Scientist: The target is an ArnR1-like winged helix-turn-helix domain-containing protein from a Candidatus Lokiarchaeota archaeon.

Target: MEVYTPGFNKIKELIMNEILKFIGQRLEASSRRINEFVLELKNEKIKEDRAFELIDFTYSSPYSSQVDDLLFDMVRRCIVKETRNGYKLTSHGLELVSSL

Starting nanobody, numbered sequentially: QVQLVESGGGLVQPGGSLRLSCAASGFTFSSAVLSWVRQAPGEGFEWVSSIATDGEAYDGDSAKGRFTTSRDDAKNTLYLQMSNLQPEDTGVYYCATLIMRSLFDVDESWGQGTQVTVSS

Predicted starting complex, target first:
Amino acid sequence: MEVYTPGFNKIKELIMNEILKFIGQRLEASSRRINEFVLELKNEKIKEDRAFELIDFTYSSPYSSQVDDLLFDMVRRCIVKETRNGYKLTSHGLELVSSL
Amino acid sequence: QVQLVESGGGLVQPGGSLRLSCAASGFTFSSAVLSWVRQAPGEGFEWVSSIATDGEAYDGDSAKGRFTTSRDDAKNTLYLQMSNLQPEDTGVYYCATLIMRSLFDVDESWGQGTQVTVSS
Repeated sequence: MEVYTPGFNKIKELIMNEILKFIGQRLEASSRRINEFVLELKNEKIKEDRAFELIDFTYSSPYSSQVDDLLFDMVRRCIVKETRNGYKLTSHGLELVSSL
Repeated sequence: QVQLVESGGGLVQPGGSLRLSCAASGFTFSSAVLSWVRQAPGEGFEWVSSIATDGEAYDGDSAKGRFTTSRDDAKNTLYLQMSNLQPEDTGVYYCATLIMRSLFDVDESWGQGTQVTVSS
């Protein structure tokens, strides 16, 4: 269950946009690769905005429940679809990313 | 004003079928993502399915293999065809629309729901 704050919602939007672009640059992206990407993004952006501390990753294998929650929301909104190997953009997701 | 009115619910025996409808008005139906969401007694909301503007449906775990979501843009109507219903499918089924201007600028509107009861 997500706790709403203005700072978290701002970074949530950034992260969703970056995930969308990341998947759109590839045929398909696994949950592992998406988590690794978001961890790298967090490490880069936390220098500018400490709100990124709100995204937690496991120590040994990068996994974040917040990233999982974002991916589920993107599925529910018909932006991405889950595949056997990860996630792909839908036609709706491709239109959305092309307008960014 | 956005209006969503669900119908077609009722009492059925296990293994039975129902077809739910959602009549929509007050927005450009053909431009919206539409969803079915359900709530069992004493439970939270469960996403059932969504259908994009091109008619492609995306199903939650509860819908896969048993439910079919469709839309008729000429009639401004969303449908949920349910088959092989089980007592666990009992609940209130809501129609919802999602109008997205960005990933966080989303207008979500819900109907009042229609009751589905599957007797054991």

Every structure and binding effect here is a computed prediction, not a measurement.

Are Glu56→Asp and Phe104→Val worth making in the binder?

Colleague: Not for binding; little change is expected. In CDR2, the shorter Asp56 loses the salt bridge to target Lys81. In CDR3, Val104 lies against target Lys12 and Glu13, whereas phenylalanine met Glu13 and Met16.

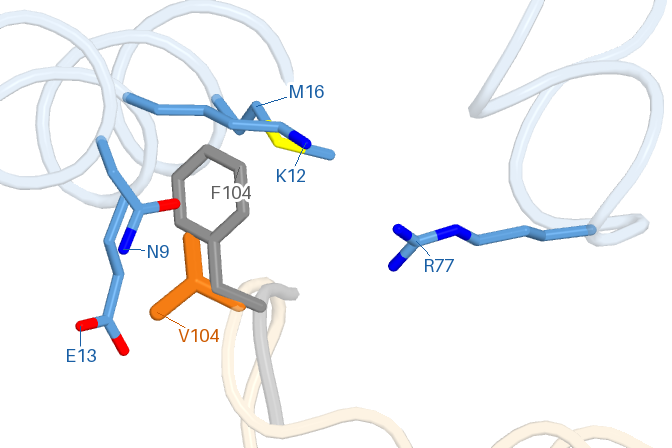
Phe104→Val, old side chain gray and new orange, with target Lys12, Glu13 and Met16 in blue. These views use one predicted model apiece and draw its polar contacts as dashes; some don't hold up in repeat predictions, and the text doesn't count them.

Scientist: Does binding rise after Ser50→Val and Ser102→Thr?

Colleague: No, it is predicted to fall sharply. Valine cannot keep the hydrogen bond from CDR2's Ser50 to the backbone of target Arg76, while Ser102 has no stable contact to lose. That suggests position 50, but the substitutions come together and the mutant cannot be placed reliably.

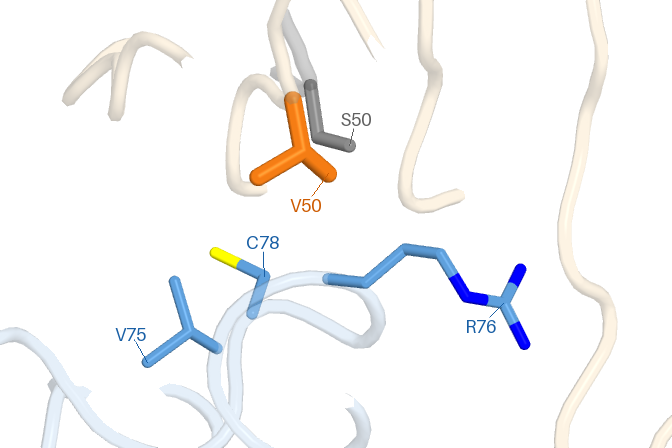
Ser50→Val, with target Val75, Arg76 and Cys78.

Scientist: Do Glu56→Ile and Ser102→Tyr strengthen the binder's hold?

Colleague: No, predicted binding gets much weaker. Isoleucine cannot form the salt bridge to target Lys81, and tyrosine adds bulk to CDR3. Without a dependable pose, the cause stays open.

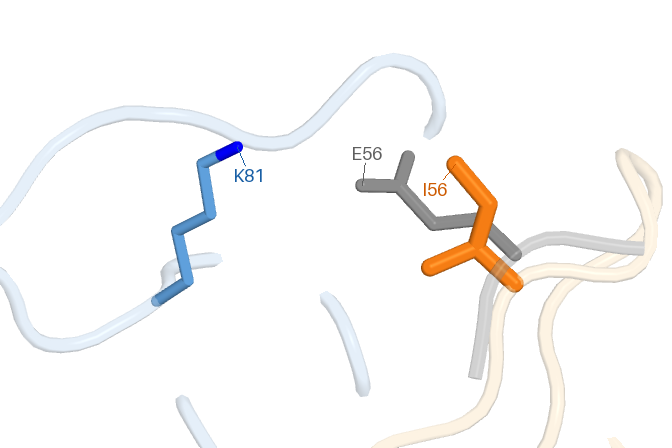
Glu56→Ile, with target Lys81.

Scientist: What happens with Leu103→Phe?

Colleague: Predicted binding weakens. This CDR3 leucine nestles against target Met16, Asn17 and Leu96, and its backbone hydrogen-bonds to Arg77. The mutant's pose is uncertain, but a rigid ring may fit poorly between those helices.

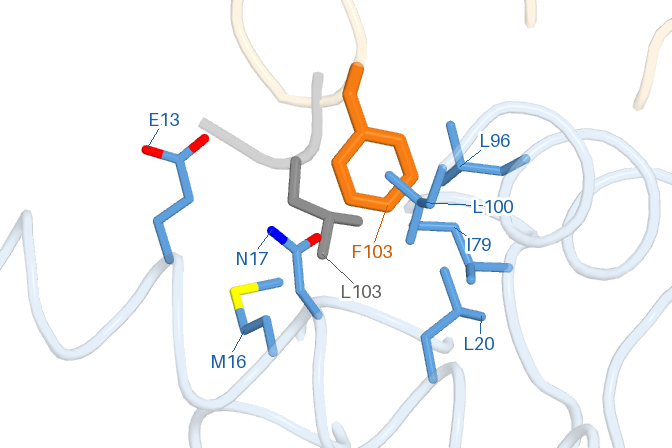
Leu103→Phe laid onto the earlier pose, with target Met16, Asn17, Leu20 and Leu96.

Scientist: Is Glu56→Asp with Met100→Glu worth a try?

Colleague: Probably, yes. A large gain is predicted, making this the incumbent. Met100 in CDR3 simply rested on target His92; glutamate hydrogen-bonds to it, forms a salt bridge with Arg77 and touches Leu96. Binder Leu103 trades target Asn17 for target Leu100. Since Asp56 again loses its salt bridge, Glu100's charge pairing is the likelier cause, though it is not isolated.

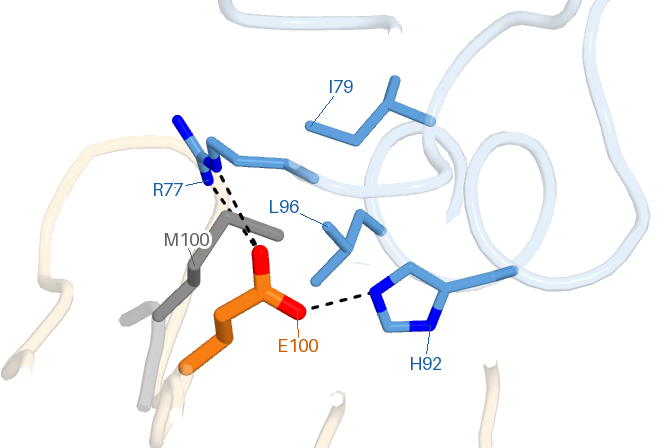
Met100→Glu, with target Arg77, His92 and Leu96.

Scientist: Tell me whether binding rises after Tyr58→Phe.

Colleague: Yes, it rises in the prediction, and the substitution is kept. The CDR2 ring still sits against target Cys78, Lys81 and Thr90, and binder Asp56 gains a salt bridge to Lys81. Removing the hydroxyl may let these neighbours settle together better.

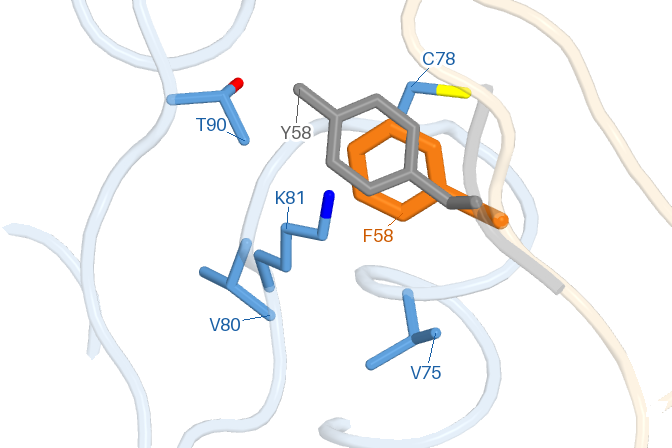
Tyr58→Phe, with target Cys78, Lys81 and Thr90.

Scientist: Do Leu98→Tyr and Phe104→Val tighten the grip?

Colleague: Yes, modelled binding strengthens, and both join the incumbent. Tyr98 in CDR3 keeps leucine's contact with target Arg77 and adds a hydrogen bond to Arg76. Binder Val33 and Glu100 now press against Arg77, and binder Ser35 bonds to Arg76's backbone. Val104 again exchanges target Met16 for Lys12. Its earlier pairing was neutral, so tyrosine plausibly contributes more.

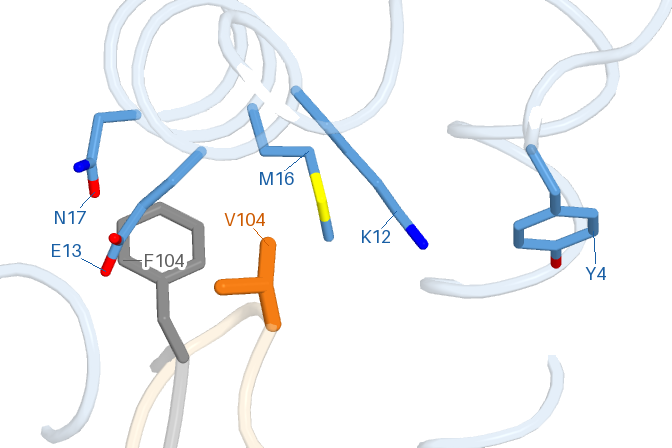
Phe104→Val, with target Lys12, Glu13 and Met16.

Scientist: What if we go with Tyr98→Lys and Ser102→His?

Colleague: Binding is predicted to get much weaker. Lys98 still touches target Arg77, but the hydrogen bonds from binder positions 98 and 35 to Arg76 disappear. His102 bonds to target Glu13, which serine only grazed. A positive charge beside two arginines may outweigh that addition.

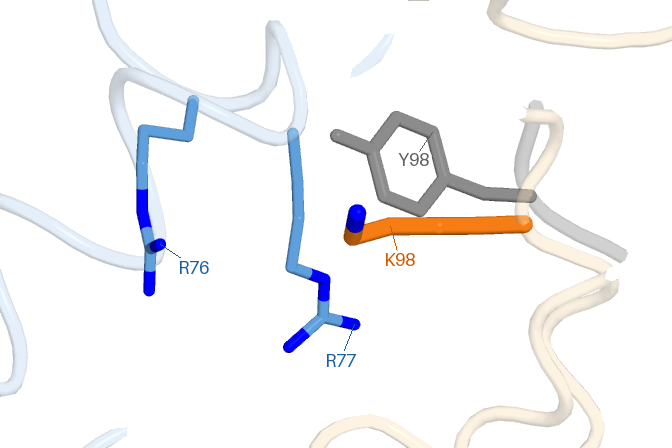
Tyr98→Lys, with target Arg76 and Arg77.

Scientist: Is Phe58→Met worth it?

Colleague: Not for binding; no real change is expected. Methionine keeps target Cys78 and Lys81 but lets go of Thr90, so a flexible hydrophobic side chain seems adequate. The incumbent retains phenylalanine.

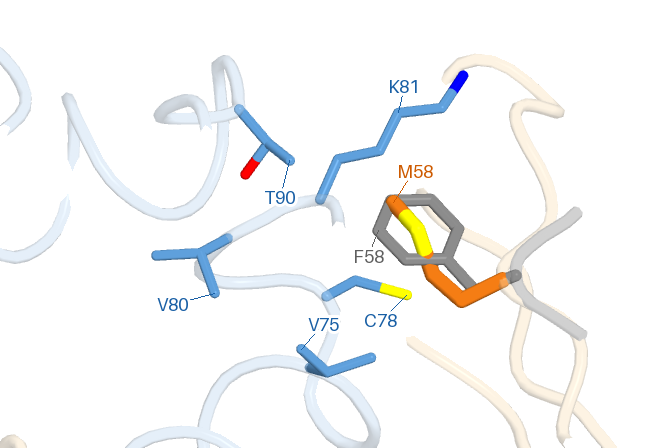
Phe58→Met, with target Cys78, Lys81 and Thr90.

Scientist: Does binding go up after Ala57→Val?

Colleague: No, the prediction stays about flat. Either side chain at this CDR2 position only brushes target Lys81. Binder Ser35 loses its bond to target Arg76, at no evident cost.

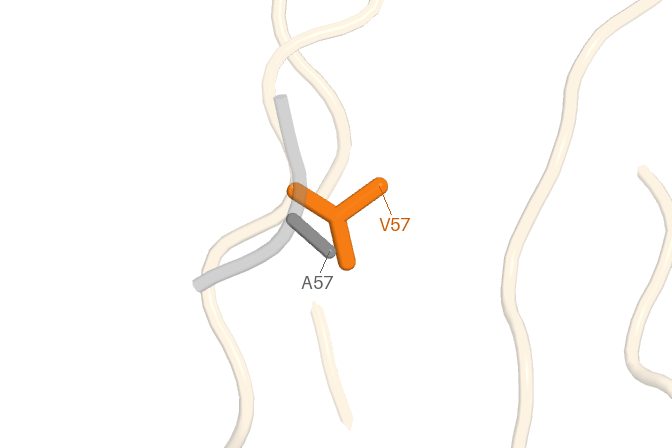
Ala57→Val, with no target residue close enough to draw.

Scientist: Do Glu100→Met and Val106→Glu strengthen the hold?

Colleague: No, predicted binding drops steeply, with no trustworthy pose. Methionine cannot reproduce Glu100's salt bridge to target Arg77 and is a poor hydrogen-bond partner for His92. Binder Val106, which leans on Arg77, becomes charged. An acid elsewhere in CDR3 apparently does not compensate, although either substitution could do the damage.

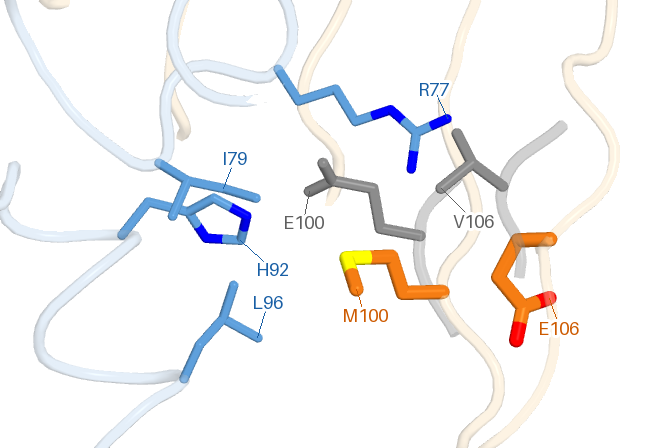
Glu100→Met and Val106→Glu, with target Arg77, His92 and Leu96.

Scientist: What happens with Ser31→Gly and Phe58→Tyr?

Colleague: Computed binding weakens. Position 31 in CDR1 has no lasting contact either way. Tyr58 keeps target Cys78 and Lys81 but loses Thr90, and binder Asp56 loses its bridge to Lys81.

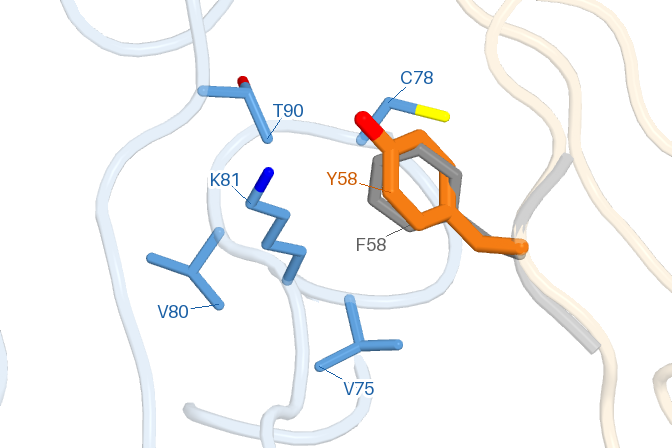
Phe58→Tyr, with target Cys78, Lys81 and Thr90.

Scientist: Is Ser31→Gly worthwhile alone?

Colleague: Not for binding, which is expected to stay level. Neither residue engages the target, which points to Tyr58 as the source of the previous loss.

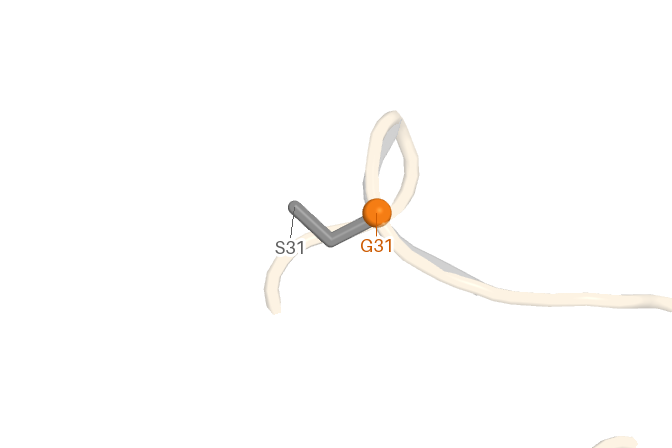
Ser31→Gly, with no target residue close enough to draw.

Scientist: Tell me whether binding rises after Ile51→Arg and Phe58→Tyr.

Colleague: No, it stays roughly flat in the prediction. Arg51 in CDR2 skims target Cys78, as isoleucine did, but ring 58 moves to target Phe72 and Val75. Binder Asp56 gains target Thr90 and Ser91's backbone, while binder Asp54 nears the like-charged target Glu95. Binder Ser35 and Tyr98 lose their bonds to target Arg76, and framework Trp47 leaves target Val75. Gains and losses may cancel.

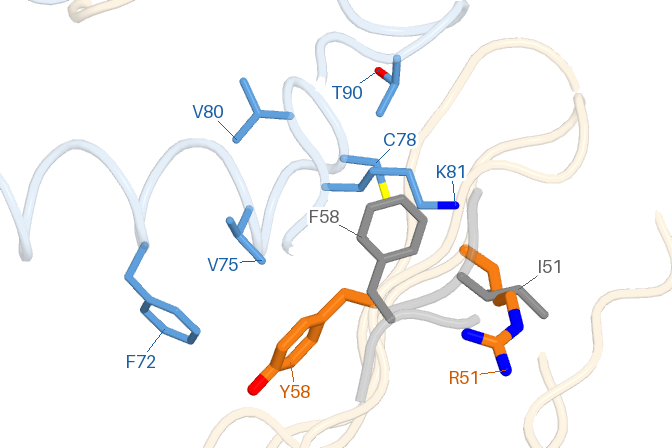
Phe58→Tyr and Ile51→Arg, with target Phe72, Val75, Cys78 and Thr90.

Scientist: Do Ile51→Arg and Asp54→Tyr strengthen binding?

Colleague: No, modelled binding stays about where it was. Unlike aspartate, Tyr54 in CDR2 reaches target Ser91 and Glu95, hydrogen-bonding to the latter. Arg51 remains peripheral, binder Ala52 gains target His92, and binder Asp56 trades target Lys81 for Thr90 and Ser91. The same Ser35 and Trp47 contacts go as before, perhaps offsetting the additions.

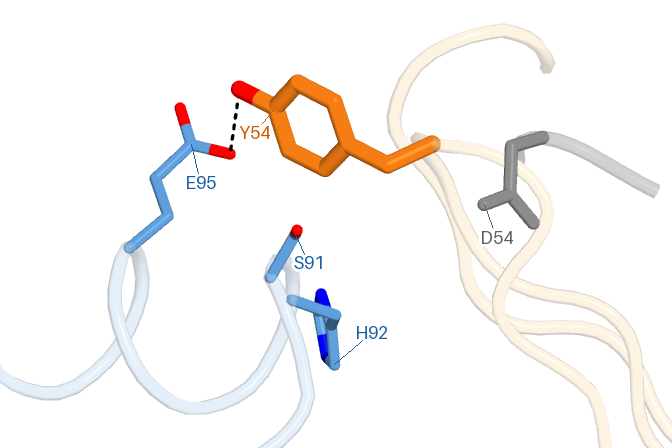
Asp54→Tyr, with target Ser91, His92 and Glu95.

Scientist: What do Asp54→Tyr and Phe58→Tyr do together?

Colleague: Predicted binding gets weaker. Here position 54 finds no stable partner. Tyr58 keeps the ring's contacts, but binder Asp56 loses target Lys81, again suggesting that the hydroxyl is unfavourable when the ring occupies this site.

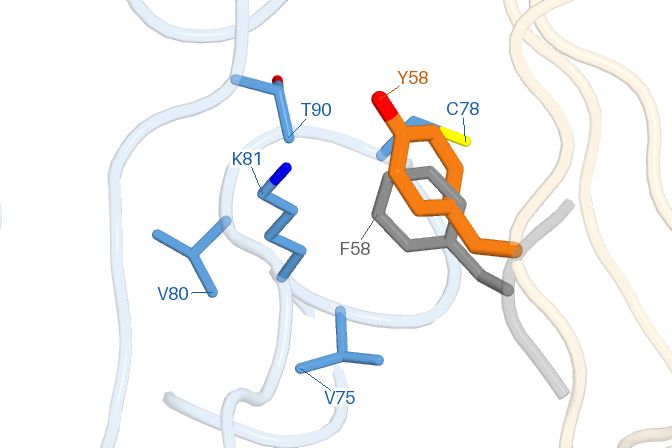
Phe58→Tyr, with target Cys78, Lys81 and Thr90.

Scientist: Which design comes out best?

Colleague: The incumbent carrying Glu56→Asp, Tyr58→Phe, Leu98→Tyr, Met100→Glu and Phe104→Val. It is predicted to bind far better than the start, with a confidently modelled interface.

Its sequence: QVQLVESGGGLVQPGGSLRLSCAASGFTFSSAVLSWVRQAPGEGFEWVSSIATDGDAFDGDSAKGRFTTSRDDAKNTLYLQMSNLQPEDTGVYYCATYIERSLVDVDESWGQGTQVTVSS

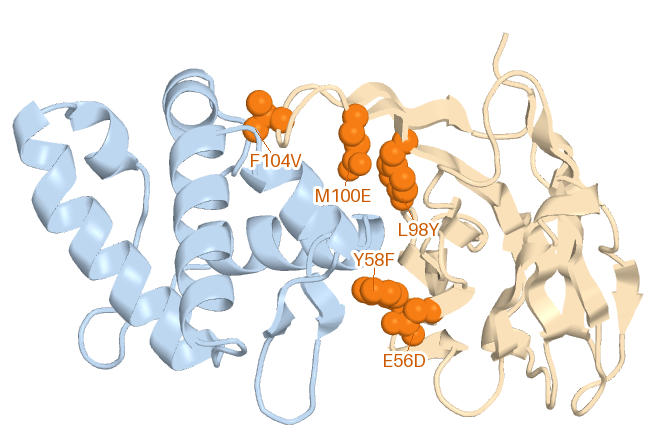
The final complex, target pale blue and binder pale orange, with side chains that differ from the start as orange spheres.

Scientist: What does this target want from a binder?

Colleague: The predictions favor surrounding target Arg76 and Arg77 with acids and hydrogen-bond partners. On the binder, that means glutamate at 100, tyrosine at 98 and a small hydroxyl at 50, plus Glu108, which pairs with Arg76 despite lying near target Asp73.

They also favor hydrophobic support from the binder: Trp47 against target Phe72 and Val75, Val33 and Val106 against Arg77, leucine at 103, and phenylalanine or methionine at 58 beside Cys78 and Lys81. Binder positions 31 and 57 tolerate the small changes tried.

They disfavor phenylalanine at 103 and, in most settings, tyrosine at 58. From paired substitutions only, they also caution against lysine at 98, valine at 50, isoleucine at 56, larger residues at 102, and moving the acid from 100 to 106.